# Nanobody variants against a bacterial DUF4375 protein

The target is a bacterial DUF4375 domain-containing protein. All structures and binding outcomes here are computed rather than measured.

Target sequence: MQLIEIEPYFWELYEDSENIYLNVCINMSAVSWAKTICLDKQTIQQYQTQGKGFIDDLAKRIESSQFRKDYERFYSFPDASAEQKEGMLLAFNEYRAKQNLSHLT

Starting nanobody (VHH): DVQLVESGGGLVQPGGSLRLSCAASGRTSDIVNMGWFRQAPGKEREFIGAIWKRIGIPYYALSEKGRFTISRDNSKNTLYLQMNSLRPEDTAVYYCAASRSYYVRQSLFAYWGQGTLVTVSS

Numbering is sequential along each chain, without an antibody scheme, and all mutations are in the binder.

The starting design, the first baseline, sits on the target through CDR2 and CDR3. In CDR2, W52 lies between target strand residue I20 and helix residues I44, Y47 and Q48. Binder R54 reaches target Q2 and E15, I55 covers target E18 to I20, and Y59 rests on the helix. In CDR3, Y102 and Y103 hydrogen-bond to target E15 and E5 respectively, while V104 pairs its backbone with that of target Q48.

## 1. Y59A

Binder Y59 rests against Q45 and T49 on the target helix. Replacing it with alanine leaves predicted binding about as it is.

A59 only grazes target Q48, but binder N33 and W52 gain hydrogen bonds, which may offset the missing ring. The baseline keeps Y59.

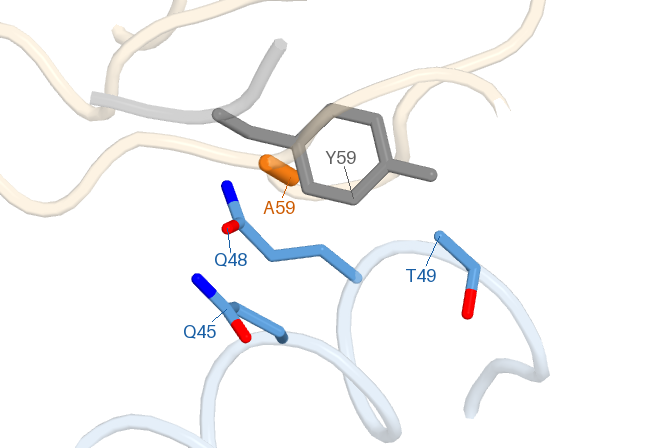
Y59A beside target Q45, Q48 and T49, with the old side chain gray, the new one orange and target residues blue. These views use one predicted model apiece and draw its polar contacts as dashes; a bond that most other predictions lack is treated as absent in the text.

## 2. I57W

Binder I57, in CDR2, only brushes target I44 and Q48. In the modelled complex, the I57W variant binds far more favorably than the baseline.

W57 lies against target I20, D40, K41 and I44. The broad indole probably covers nonpolar surface between strand and helix that isoleucine cannot reach. This variant becomes the baseline.

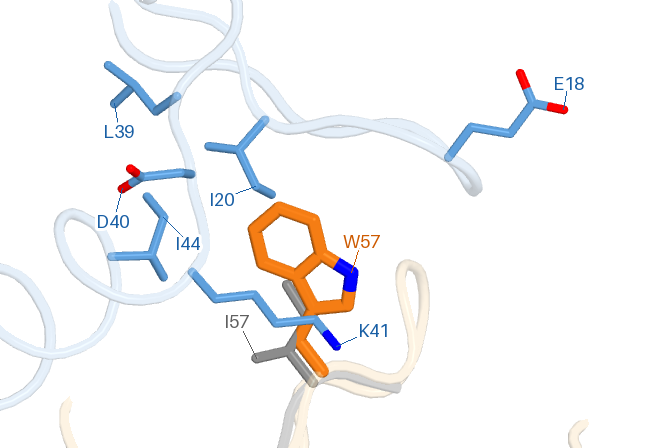
I57W with target I20, D40, K41 and I44.

## 3. W52D

Binder W52 now touches target I4, I20, I44, Y47 and Q48. With W52D in place, predicted binding falls sharply.

The variant has no reliable placement on the target. Aspartate likely fits poorly because it puts a small, negative group among hydrophobic residues and near target E15. W52 stays.

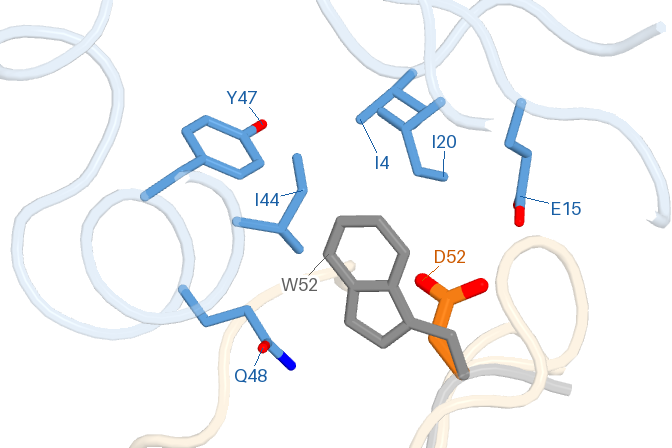
W52D overlaid on the baseline pose, with target I4, I20, I44 and Y47.

## 4. I55L/V104I

Binder I55 touches target E18, N19 and I20, while V104 contacts target Q48. Grafting I55L/V104I onto the baseline leaves its predicted grip essentially unchanged.

L55 trades target N19 for S17, and I104 keeps both the packing and the backbone bond with Q48. These conservative changes could each be neutral or could cancel out. Neither is carried forward.

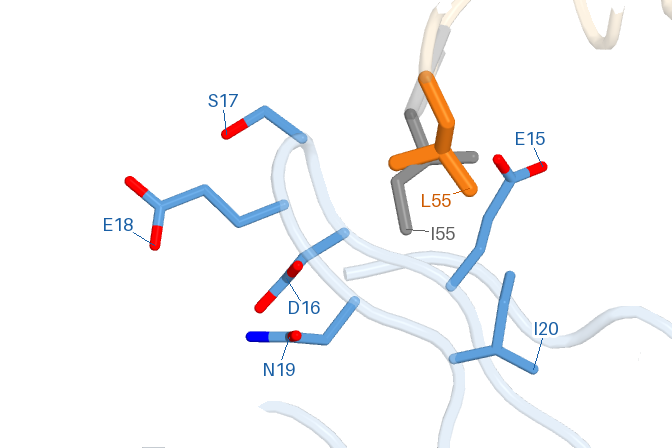
I55L with target S17, E18, N19 and I20.

## 5. W57Y/Y59W

Binder W57 spans target I20, D40, K41 and I44, and Y59 meets target Q45 and T49. Swapping the two aromatics greatly weakens predicted binding.

Y57 retains only K41, whereas W59 keeps both partners. Reduced coverage at 57 is a plausible cause, although the pair does not separate the two effects. The baseline stands.

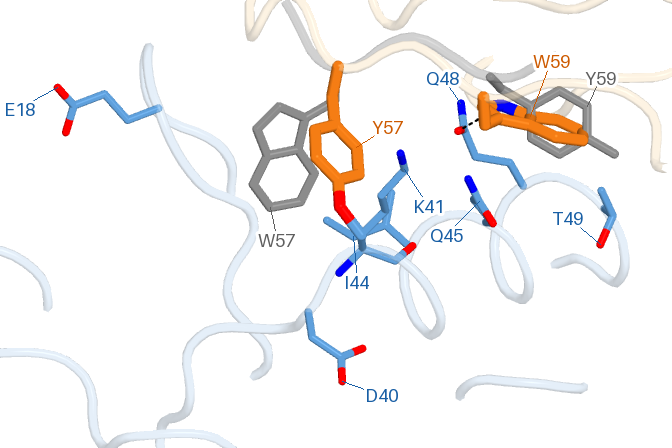
W57Y/Y59W with target K41, I44, Q45 and T49.

## 6. V32I/R54G

Binder V32, in CDR1, grazes target Q2, while R54 hydrogen-bonds to Q2 and lies against target E15 and D16. The V32I/R54G variant is computed to bind far less favorably than the baseline.

I32 makes no lasting contact, and G54 scarcely reaches E15. Losing a positive side chain beside acidic residues may matter, as may glycine's flexibility, but neither mutation is tested alone. Both are dropped.

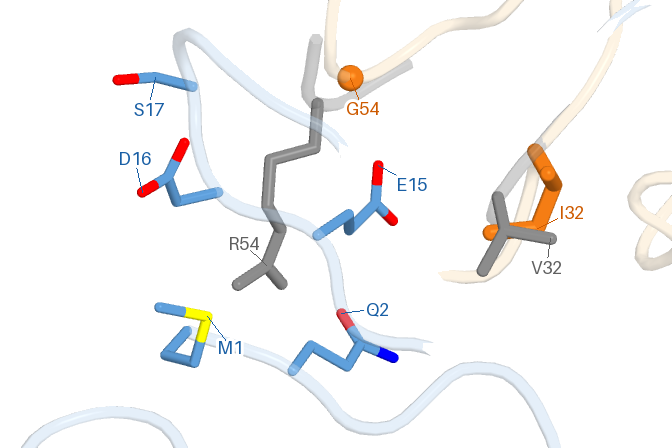
V32I/R54G with target Q2, E15 and D16.

## 7. I55L

Binder I55 covers target E18, N19 and I20, where a loop enters a strand. With only I55L in place, predicted binding falls.

L55 keeps those partners and adds target S17, but binder W52, R54 and W57 lose packing on target Y47, E15 and D16's counterpart across the site, D40, respectively. Leucine's different branching may unsettle its neighbors, though new hydrogen bonds elsewhere blur that reading. The level result for I55L/V104I now suggests that V104I compensates. I55 stays.

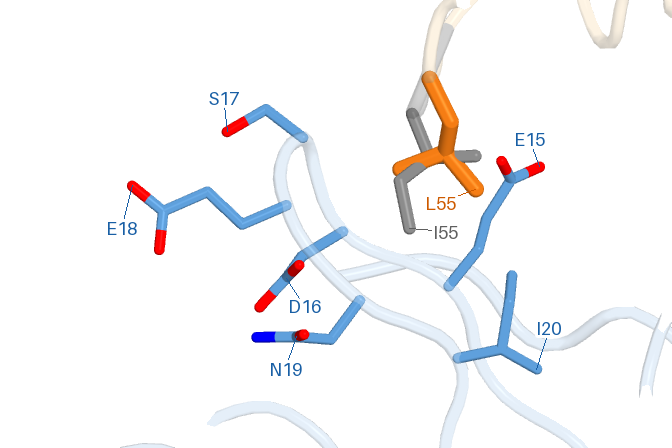
I55L alone, beside target S17, E18, N19 and I20.

## 8. W52S

Binder W52 bridges target strand residues I4 and I20 and the helix. Introducing W52S greatly loosens the baseline's predicted grip.

No dependable bound arrangement emerges. Serine is uncharged yet fares poorly like aspartate, which points to loss of the large ring as the shared problem. W52 is retained.

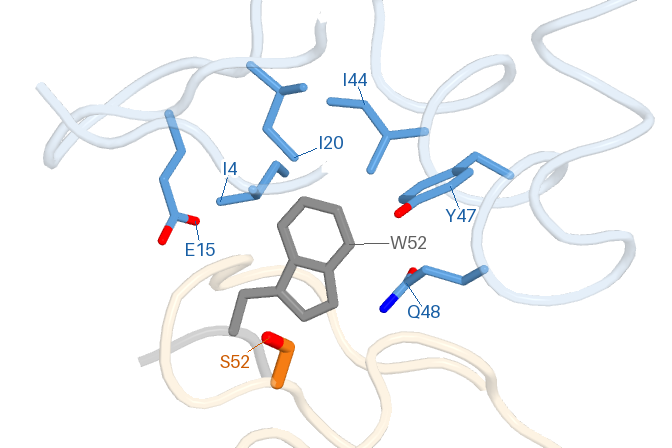
W52S with target I4, I20, I44, Y47 and Q48.

## 9. W57V

Binder W57 covers target I20, D40, K41 and I44. Valine here greatly weakens predicted binding.

The complex is too uncertain to assign contacts. Like the original isoleucine, valine is hydrophobic but probably too short to span this patch. The baseline keeps W57.

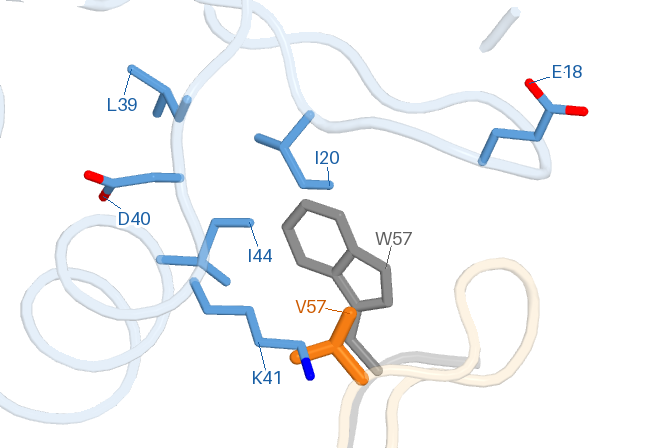
W57V with target I20, D40, K41 and I44.

## 10. I55Q

Binder I55 sets a nonpolar side chain against target E18, N19 and I20. In the modelled complex, the I55Q variant binds far less favorably than the baseline.

Its placement is unresolved. A flexible, polar amide may be a poor partner for target I20, and together with the leucine result this suggests that both shape and hydrophobicity count. I55 stays.

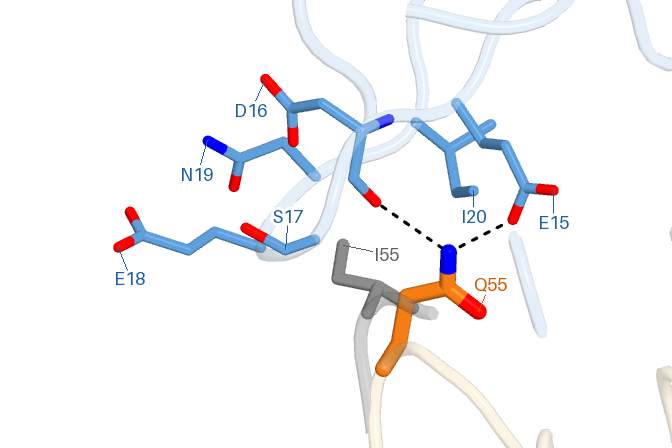
I55Q with target E18, N19 and I20.

## 11. Y102F

Binder Y102 lies against target I4 and E15 and hydrogen-bonds to E15. With Y102F in place, predicted binding falls steeply.

No trustworthy pose results. Since phenylalanine lacks only the hydroxyl, the bond to E15 probably helps anchor CDR3. Y102 is retained.

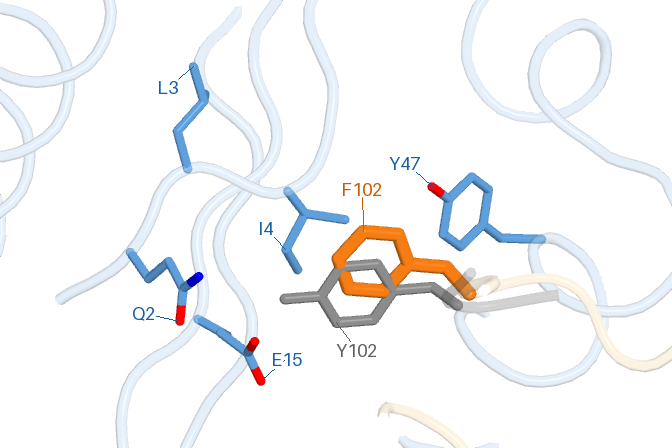
Y102F with target I4, E15 and Y47.

## 12. V104L

Binder V104 meets target Q48 through packing and a backbone-to-backbone hydrogen bond. Grafting V104L onto the baseline improves its predicted grip.

L104 keeps both interactions. Binder N33 and W52 gain hydrogen bonds to target Q48 and E15, while binder R54 and Y103 lose theirs to target Q2 and K52. The larger side chain may fit the helix better, consistent with the hint from V104I, but the contacts give no clear explanation. This variant becomes the baseline.

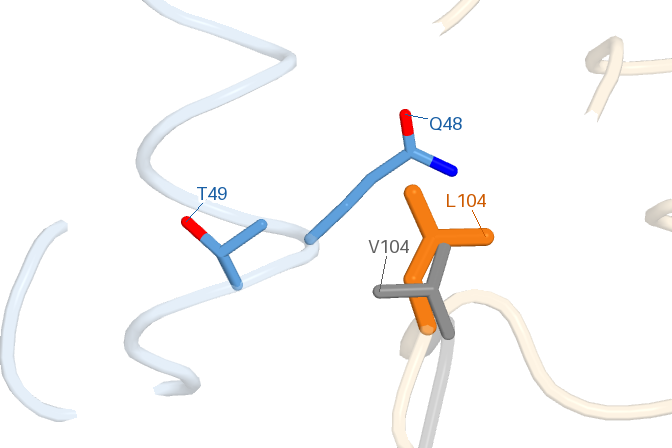
V104L with target Q48 and T49.

## 13. Y102K

Binder Y102 still engages target I4 and E15, and its backbone now bonds to target Q48. Lysine at this position weakens predicted binding.

K102 loses E15 but keeps the Q48 bond, touches target I4 and Y47, and hydrogen-bonds to the I4 backbone. That substitute polar link may be why lysine costs less than phenylalanine. The baseline is unchanged.

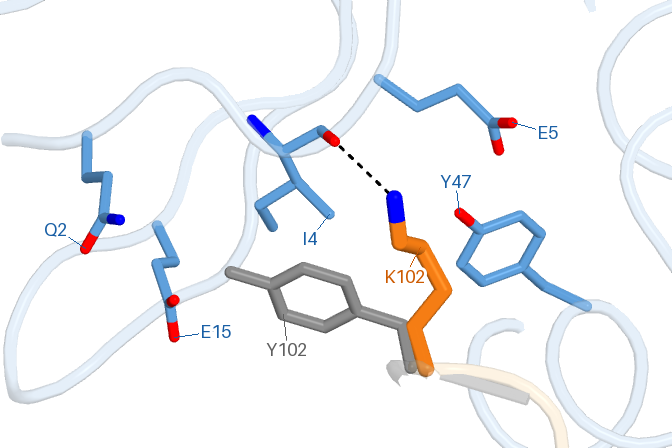
Y102K with target I4, E5, E15 and Y47.

## 14. R54K/Y59R

Binder R54 lies along target E15 and D16, and Y59 along target Q45 and T49. The R54K/Y59R variant is computed to bind far less favorably than the baseline.

Its contacts cannot be read with confidence. Lysine lacks arginine's broad guanidinium group, and a charge at 59 may suit the helix poorly, so either change could be responsible. Neither is kept.

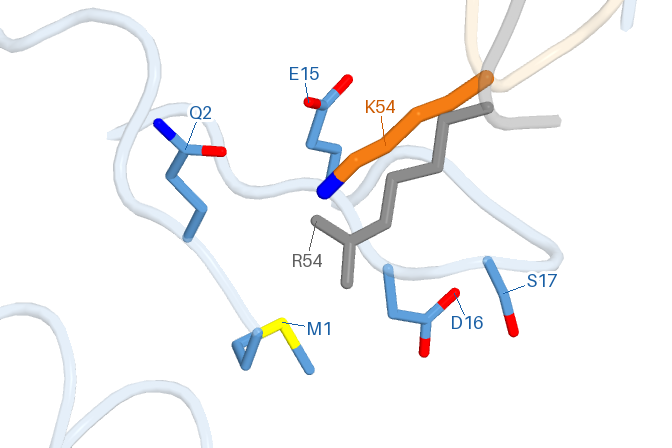
R54K with target Q2, E15 and D16.

## 15. Y102L

Binder Y102 offers a ring to target I4 and a hydroxyl to target E15. With Y102L in place, predicted binding drops sharply.

L102 touches target I4 and Y47 and keeps the backbone bond to Q48, but loses E15. As with phenylalanine, nonpolar packing seems unable to replace a side-chain hydrogen bond. Y102 stays.

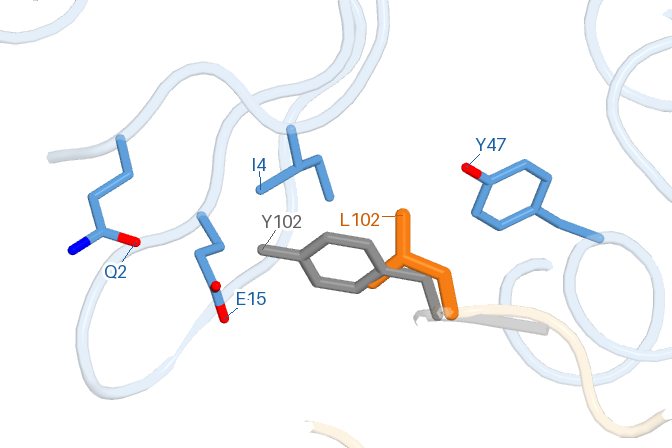
Y102L with target I4, E15 and Y47.

## 16. P58A/S99T

Binder P58, in CDR2, bonds through its backbone to target Q45, while S99, in CDR3, has no persistent target contact. Adding P58A/S99T to the baseline improves its predicted grip.

A58 keeps that bond and T99 still has no regular partner, so contacts do not explain the gain. Either mutation might help its loop adopt a suitable shape. Both enter the baseline.

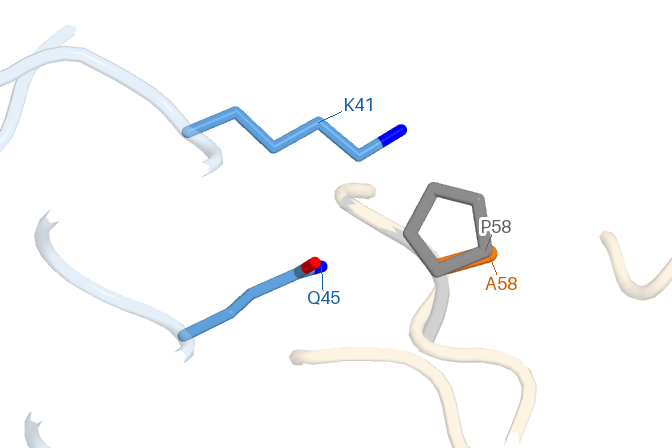
P58A with target K41 and Q45.

## 17. W52R

Binder W52 now touches target I4, E15, I20, I44 and Q48 and hydrogen-bonds to E15. Arginine here greatly weakens predicted binding.

R52 forms a salt bridge with E15 and a hydrogen bond to Q48, but gives up I4 and I44. Binder N33 and A58 also lose their bonds to the helix. Charge pairing apparently cannot make up for the indole's hydrophobic coverage. W52 is retained.

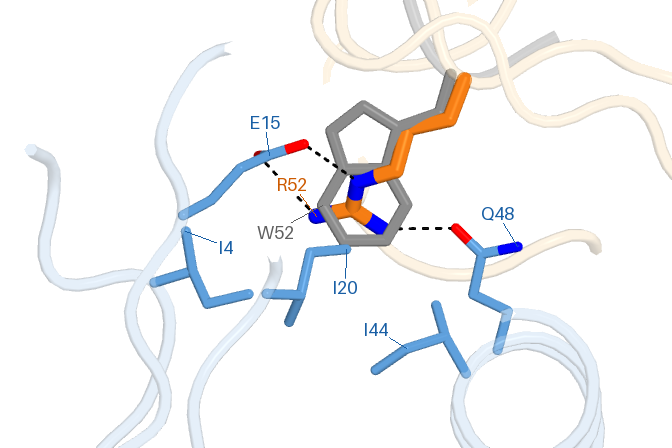
W52R with target I4, E15, I20, I44 and Q48.

## 18. Y103T

Binder Y103 hydrogen-bonds to target E5 and lies over target Y47, Q48 and G51. In the modelled complex, the Y103T variant binds less favorably than the baseline.

T103 loses E5 and only skims the other three, and binder Y102 loses its backbone bond to Q48. Threonine has a hydroxyl but probably lacks the reach to use it here. Y103 stays.

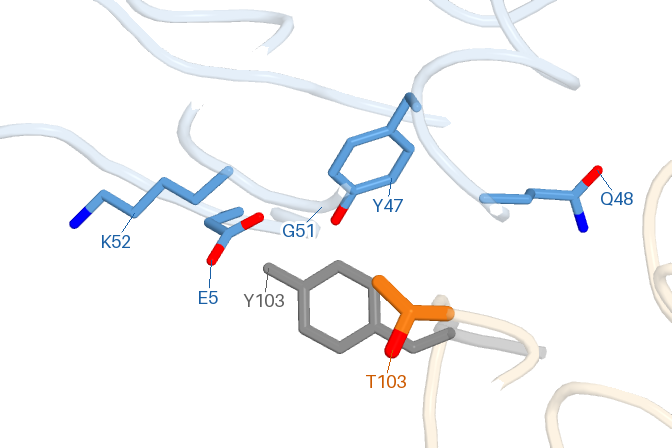
Y103T with target E5, Y47, Q48 and G51.

## The resulting design and what the target favors

The best design of the series is I57W/P58A/S99T/V104L. It is predicted to bind far better than the start, with a confidently modelled interface.

Final sequence: DVQLVESGGGLVQPGGSLRLSCAASGRTSDIVNMGWFRQAPGKEREFIGAIWKRIGWAYYALSEKGRFTISRDNSKNTLYLQMNSLRPEDTAVYYCAATRSYYLRQSLFAYWGQGTLVTVSS

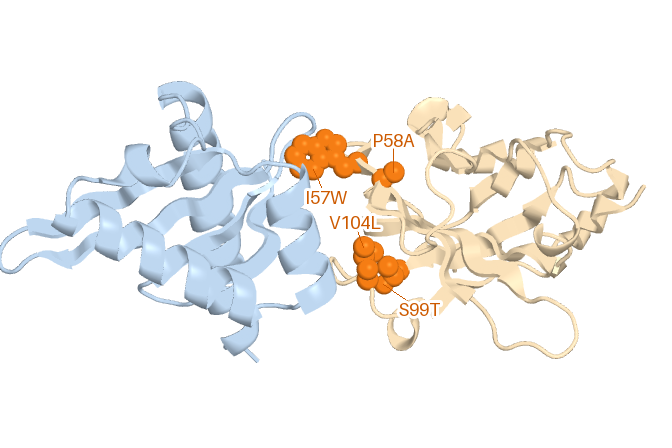
The final complex, with the target pale blue, the binder pale orange and side chains that differ from the start as orange spheres.

The predictions favor tryptophans at binder positions 52 and 57, covering the hydrophobic surface around target I20 and I44, with isoleucine at 55 against the adjoining loop. In CDR3 they favor tyrosines at 102 and 103, which combine packing with hydrogen bonds to target E15 and E5, and leucine at 104 against target Q48. Arginine at 54 is the safer choice beside target E15 and D16, though that evidence comes only from paired mutations. Likewise, A58 and T99 are supported only together. Position 59 tolerates alanine in the starting design.

The predictions argue against small or charged residues at 52, shorter side chains at 57 or 103, and leucine or glutamine at 55. At 102 they most disfavor side chains that cannot hydrogen-bond. Overall, this target appears to want broad aromatic coverage of its isoleucines, bordered by polar groups that reach its glutamates.